Interviewer: How does a helical binder grip a mostly loop-built site, where aromatic and proline rings lie among acidic side chains and exposed backbone? The target is a DUF952 domain-containing protein from Pseudoalteromonas phenolica.

Its sequence is: MKSAIYLILPRTQVADVLAQPFYITPSIESEGFIHACSELQIDYVVARFYEDKGPLALLKVDPDLITAEVKYEGATNNPELGLFPHIYGPLNTSAVVEVSELKYQ

The starting 68-residue minibinder is: QSPIARRIIRRIRRLIRRIGRKSRILARNAQRVLRRLENRGAGRDPRTQRRLQRLLDDLQRYADQQGV

The predicted pose of the binder on its target:
Amino acid sequence: MKSAIYLILPRTQVADVLAQPFYITPSIESEGFIHACSELQIDYVVARFYEDKGPLALLKVDPDLITAEVKYEGATNNPELGLFPHIYGPLNTSAVVEVSELKYQ
Amino acid sequence: QSPIARRIIRRIRRLIRRIGRKSRILARNAQRVLRRLENRGAGRDPRTQRRLQRLLDDLQRYADQQGV
């Protein structure tokens, strides 16, 4: 099974997002894809993009269930992080297999 | 294409047209996904058939929620 893909959201948005059959972000229009991450990239993404955003949730996505194309692209200066998964279109929320809280430490 | 895959694709196309009245973004992107699956020899690969069925089910769920 392929490695899981993760989305990070404010906890307050999770219920509304999962009530929709598709998750659509502004980045689909502006960049062509949804930004996601692999497990090892979560801490980097939180620190870089979600500082001071209040309590966060982590959506675990099974890439075998995603109907849109997934490409691994972009990189940081840290080679251990690797390329980031990009979801090229609306994410079918039926591909979300787990919801968990991101614990602040 | 198999006859099963052709039927699923026709249903997806019909749903995309209906959905376009509510969400142009979803309709456009669903059409893009459908074309990619068709280009991969839809109906000859069981994984492609499962993805077509999943796309259909999710689009139908959206249409039901939106009353289209």

Designer: The binder meets it with helices 2 and 3. All structures and binding effects here are computed, not measured.

Interviewer: Is R51L+R61F a predicted improvement over the start?

Designer: No, a large step backward. In helix 3, Arg61 lies against target Pro21, while Arg51 grazes target Ile66 and Thr67. With both made hydrophobic, no reliable complex emerges.

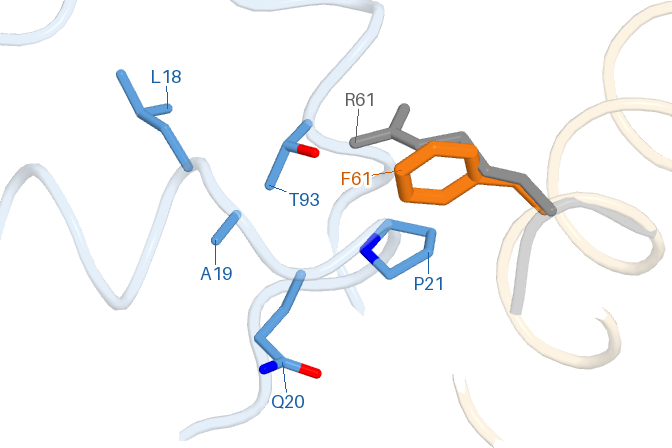
R61F overlaid on the earlier pose near target Pro21, with the old side chain gray, the new orange and target residues blue. The close-ups each come from a single predicted structure, whose polar contacts are dashed; some don't hold up in repeat predictions, and the text doesn't count them.

Interviewer: Is V33N+L59V predicted to bind better?

Designer: No, worse. Asn33 in helix 2 keeps valine's contact with target Ala68 but not Thr67, and the smaller Val59 still reaches target Phe22. Binder Arg36 loses its salt bridge to target Glu69.

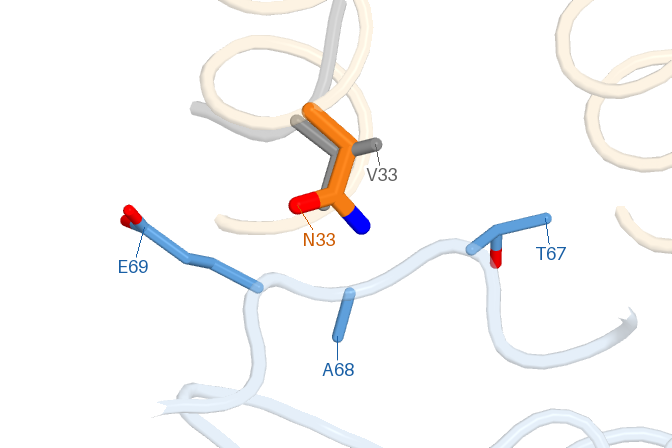
V33N beside target Thr67, Ala68 and Glu69.

Interviewer: How does I25V+D58N look?

Designer: Very poor; predicted binding deteriorates sharply, with no dependable pose. Binder Ile25 rests on target Glu29, and binder Asp58 hydrogen-bonds to target Asn92 and Ser94. A neutral amide may accept those bonds less well, though either replacement could be responsible.

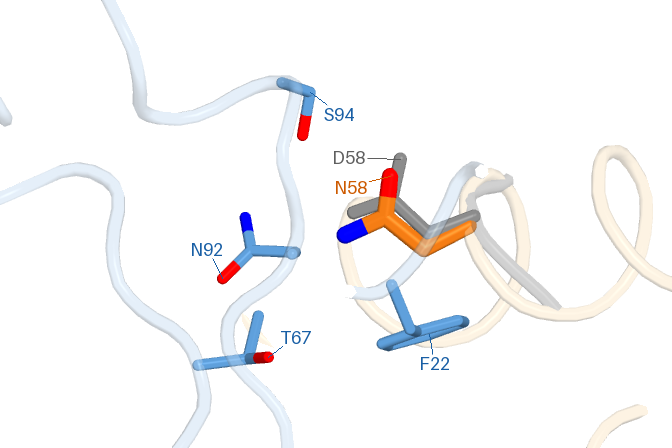
D58N overlaid on the earlier pose near target Asn92 and Ser94.

Interviewer: Would L26V+R51L+R54W+Q66F beat the current lead?

Designer: No, it's modelled as far poorer, its placement uncertain. It alters binder Leu26, against target Phe22 and Pro90, and binder Arg54, along target Leu65 and Thr67. The other two positions make only glancing contact beforehand.

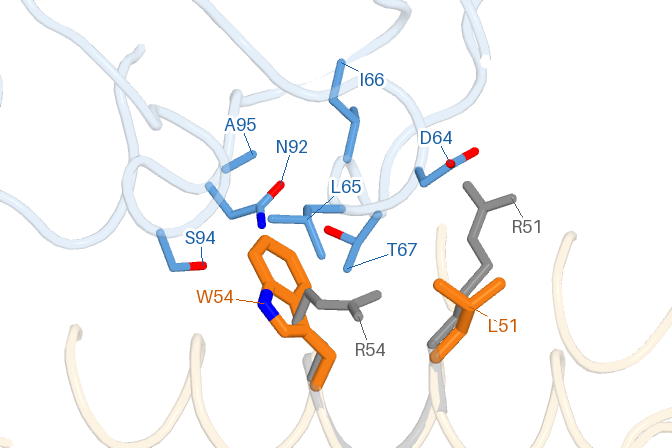
R54W+R51L overlaid on the earlier pose near target Leu65 and Thr67.

Interviewer: Is V33S+L59M an improvement?

Designer: Yes, a predicted improvement, and it becomes the current lead. Ser33 trades valine's packing for a hydrogen bond to the target's Thr67 backbone, and flexible Met59 stays against target Phe22. Binder Leu26 gains target Ile24, and binder Arg54 bonds to target Ser94, although the bridge to target Glu69 goes. Neither replacement earns sole credit.

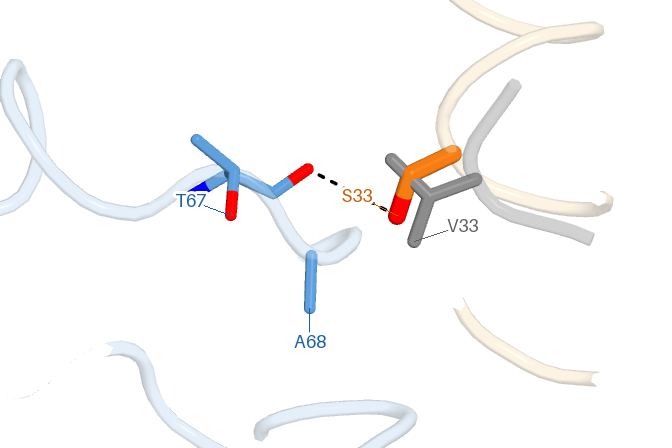
V33S beside target Thr67 and Ala68.

Interviewer: Is R28A+R36L predicted to be the better binder?

Designer: No, predicted worse. In helix 2, Ala28 gives up the salt bridge to target Glu29, while Leu36 still touches target Glu69. The lost charge pair is a plausible cause.

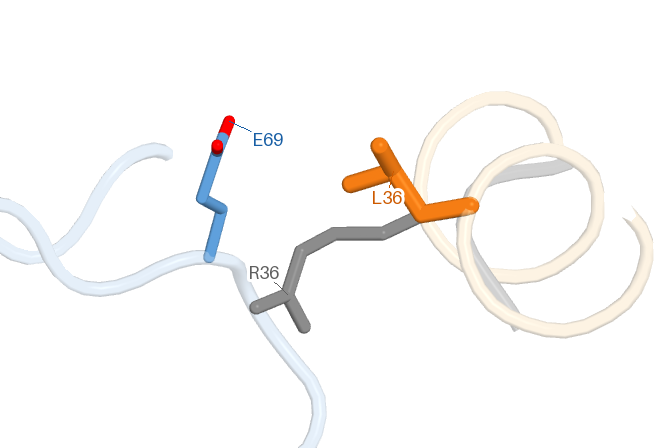
R36L beside target Glu69.

Interviewer: How does R32F+R51N look for binding?

Designer: Poor; computed binding deteriorates. In the current lead, Arg51 hydrogen-bonds to the target backbone at Asp64 and Ile66, which asparagine seems too short to do. Binder Phe32 finds no lasting partner, where arginine brushed target Tyr88.

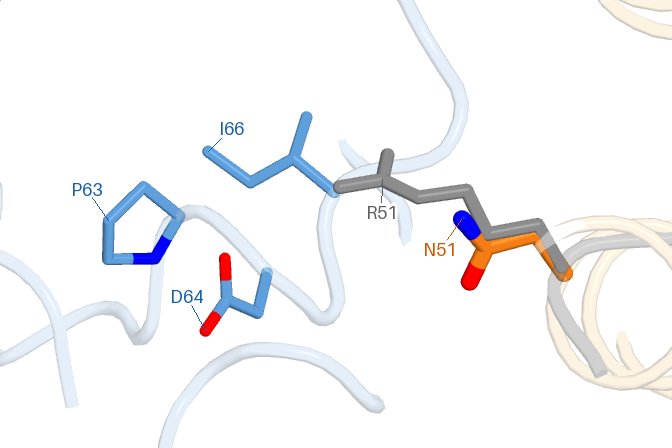
R51N beside target Pro63, Asp64 and Ile66.

Interviewer: Does R32L+R61L bind better than the current lead?

Designer: No, it's predicted to be much poorer. Leu32 makes no stable contact, Leu61 still meets target Pro21, and binder Arg54 loses its bond to target Ser94. The contacts hardly explain so large a drop.

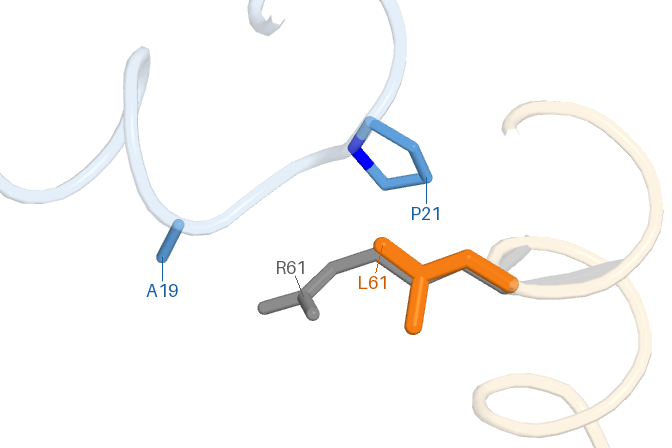
R61L beside target Ala19 and Pro21.

Interviewer: Is L55T+R61V an improvement?

Designer: No, a large predicted step backward, without a trustworthy pose. Binder Leu55 and Arg61 lie on target Thr67 and Pro21 respectively. Shorter, beta-branched replacements may lose reach and weaken helix 3.

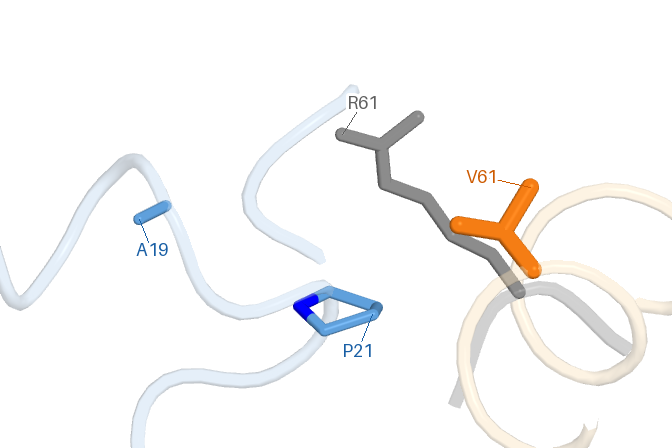
R61V overlaid on the earlier pose near target Ala19 and Pro21.

Interviewer: Is I25V+N29I+D58F+R61A predicted better?

Designer: No, far worse, with no settled placement. Phenylalanine cannot supply binder Asp58's hydrogen bonds, and the side chains facing target Glu29, Pro90 and Pro21 change too, so the cause is unresolved.

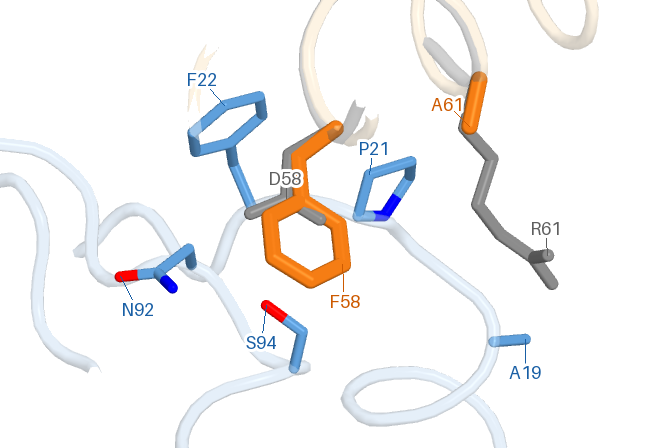
D58F+R61A overlaid on the earlier pose near target Pro21, Phe22 and Ser94.

Interviewer: How does N29R+L55T look?

Designer: Very poor; expected binding falls steeply. Binder Arg29 adds hydrogen bonds to the target backbone at Ile28 and Gly32, but binder Thr55 only skims target Thr67, and binder Leu26 leaves target Ile24. The new bonds may not repay the lost packing.

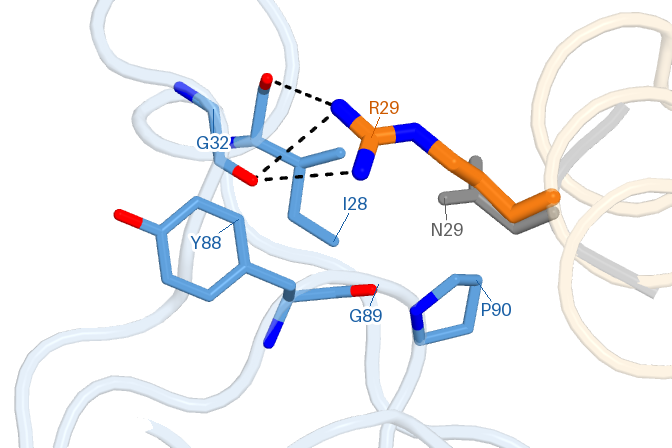
N29R beside target Ile28, Gly32 and Pro90.

Interviewer: Would L26E+D58Q beat the current lead?

Designer: No, it's computed to be far poorer, and its pose is unreliable. Glu26 puts charge where leucine covers target Phe22, Ile24 and Pro90, probably a costly burial. Binder Gln58 also changes aspartate's length and charge.

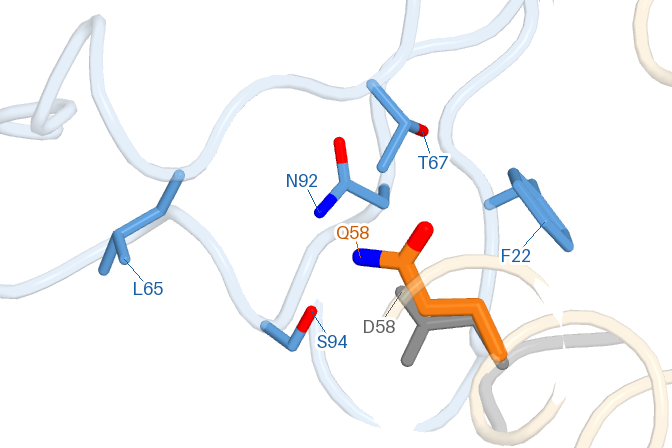
D58Q overlaid on the earlier pose near target Phe22, Asn92 and Ser94.

Interviewer: Is N29M+M59A an improvement?

Designer: No, a large step backward in the predictions, with no convincing complex. Met29 removes an amide beside target Pro90, and binder Ala59 is probably too small to cover target Phe22.

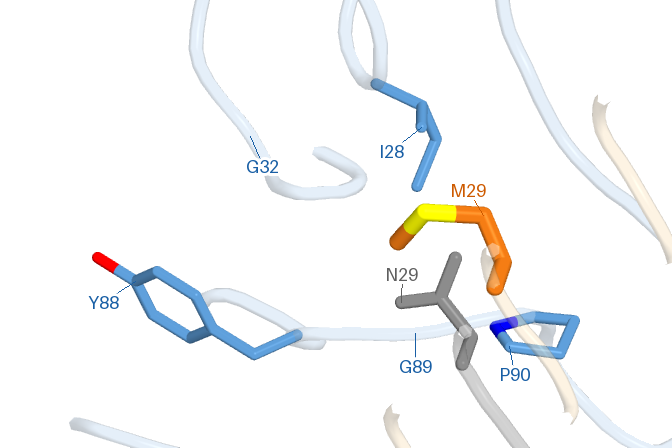
N29M near target Ile28, Gly32 and Pro90.

Interviewer: Is A30L+R54V predicted to be the better binder?

Designer: Yes, predicted better, and this variant becomes the current lead. Where alanine had no regular partner, Leu30 in helix 2 reaches target Phe22 and Pro90, plausibly burying more nonpolar surface. Binder Val54 keeps target Thr67 but loses Leu65 and Ser94. Binder Asn29 now bonds to target Glu29, and the bridge to target Glu69 returns.

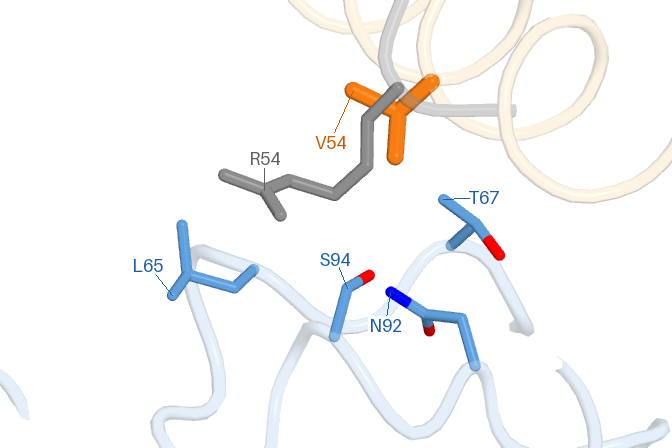
R54V beside target Leu65, Thr67 and Ser94.

Interviewer: How does Q31E+R36E+V54R+L56A look?

Designer: Promising: predicted binding improves, and all four replacements carry forward. Restored Arg54 regains target Leu65, and binder Arg32 bonds to the target's Gly32 backbone. Binder positions 31 and 56 stay out of steady contact. Binder Glu36 swaps a salt bridge for like charges at target Glu69, yet removes a like-charge pairing with target Lys71. The contacts don't single out a cause.

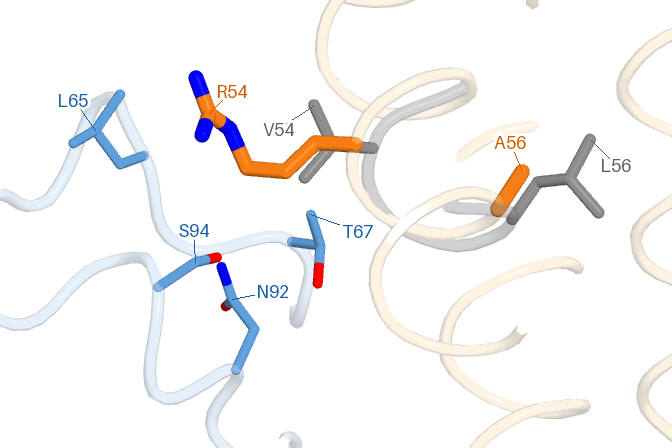
V54R+L56A with target Leu65 and Thr67.

Interviewer: Does D58F+Y62T bind better than the current lead?

Designer: No, it's modelled as much poorer, with no secure pose. Helix 3 loses the aspartate that bonds to target Ser94 and the tyrosine ring that covers target Pro21 and Phe22.

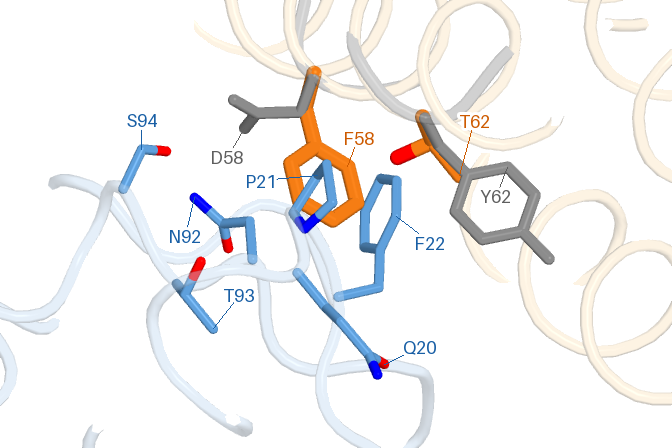
D58F+Y62T overlaid on the earlier pose near target Pro21, Phe22 and Ser94.

Interviewer: Is S33V+E36R an improvement?

Designer: No, it's predicted on par, so the current lead stays. Val33 meets target Ala68, and binder Arg36 bridges to target Glu69 again, near target Lys71. Binder Arg32 and Arg51 lose bonds to the target backbone, perhaps cancelling those gains.

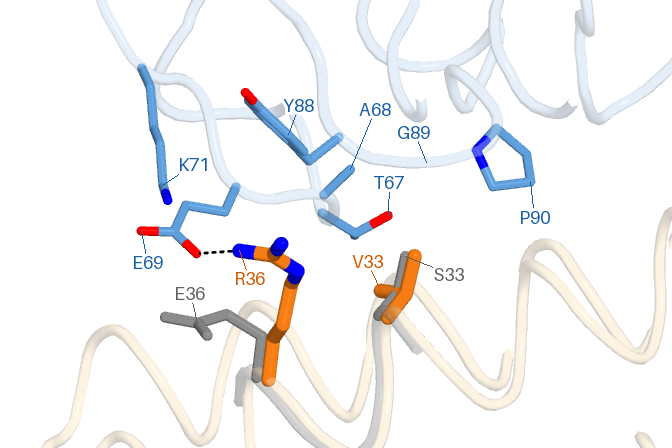
S33V+E36R beside target Ala68, Glu69 and Lys71.

Interviewer: Is I16L+N29L+E31Q+S33A predicted better?

Designer: No, far worse. Leu29 keeps target Pro90 but loses target Ile28 and the hydrogen bond to target Glu29, while binder Leu30 comes off target Phe22 and Pro90. Those losses may explain it, since binder Ser33 touched only lightly and positions 16 and 31 make no regular contact.

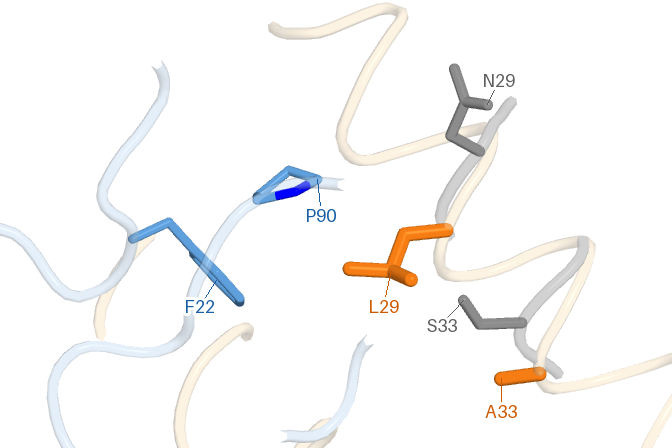
N29L+S33A near target Phe22 and Pro90, with the old binder overlaid on the new pose.

Interviewer: Which design comes out best overall?

Designer: The one carrying A30L+Q31E+V33S+R36E+L56A+L59M. It is predicted to bind far better than the start, with a confidently modelled interface.

Its sequence is: QSPIARRIIRRIRRLIRRIGRKSRILARNLERSLRELENRGAGRDPRTQRRLQRLADDMQRYADQQGV

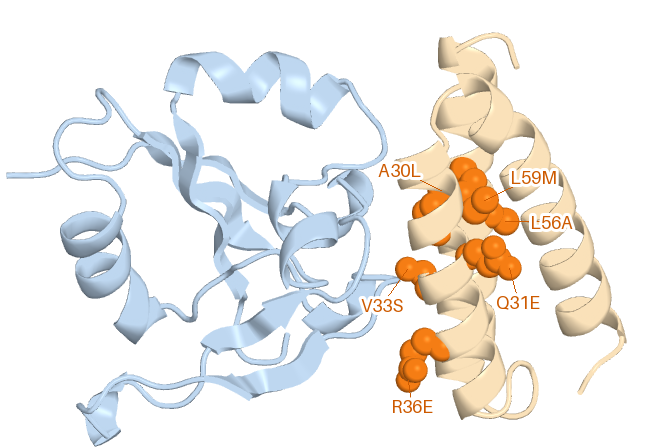
The final complex, with the target pale blue, the binder pale orange and side chains that differ from the start as orange spheres.

Interviewer: What does this target want from a binder?

Designer: The predictions favor hydrophobic cover for target Phe22, Pro90 and Pro21, supplied by binder Leu26, Leu30, Leu55, Met59 and Tyr62. Around that, they favor short polar side chains, with binder Asn29 bonding to target Glu29 and binder Asp58 to target Ser94. Binder arginines line the edges: 28 pairs with target Glu29, 32 and 51 reach the target backbone, and 61 lies on target Pro21. Binder positions 33, 36 and 54 appear more tolerant.

The predictions argue against charging binder position 26, substantially shrinking the hydrophobic cover, or replacing binder Asn29, Asp58 or Arg61. Every variant altering one of those three fares far worse, though replacements always come in groups, so each preference remains an inference.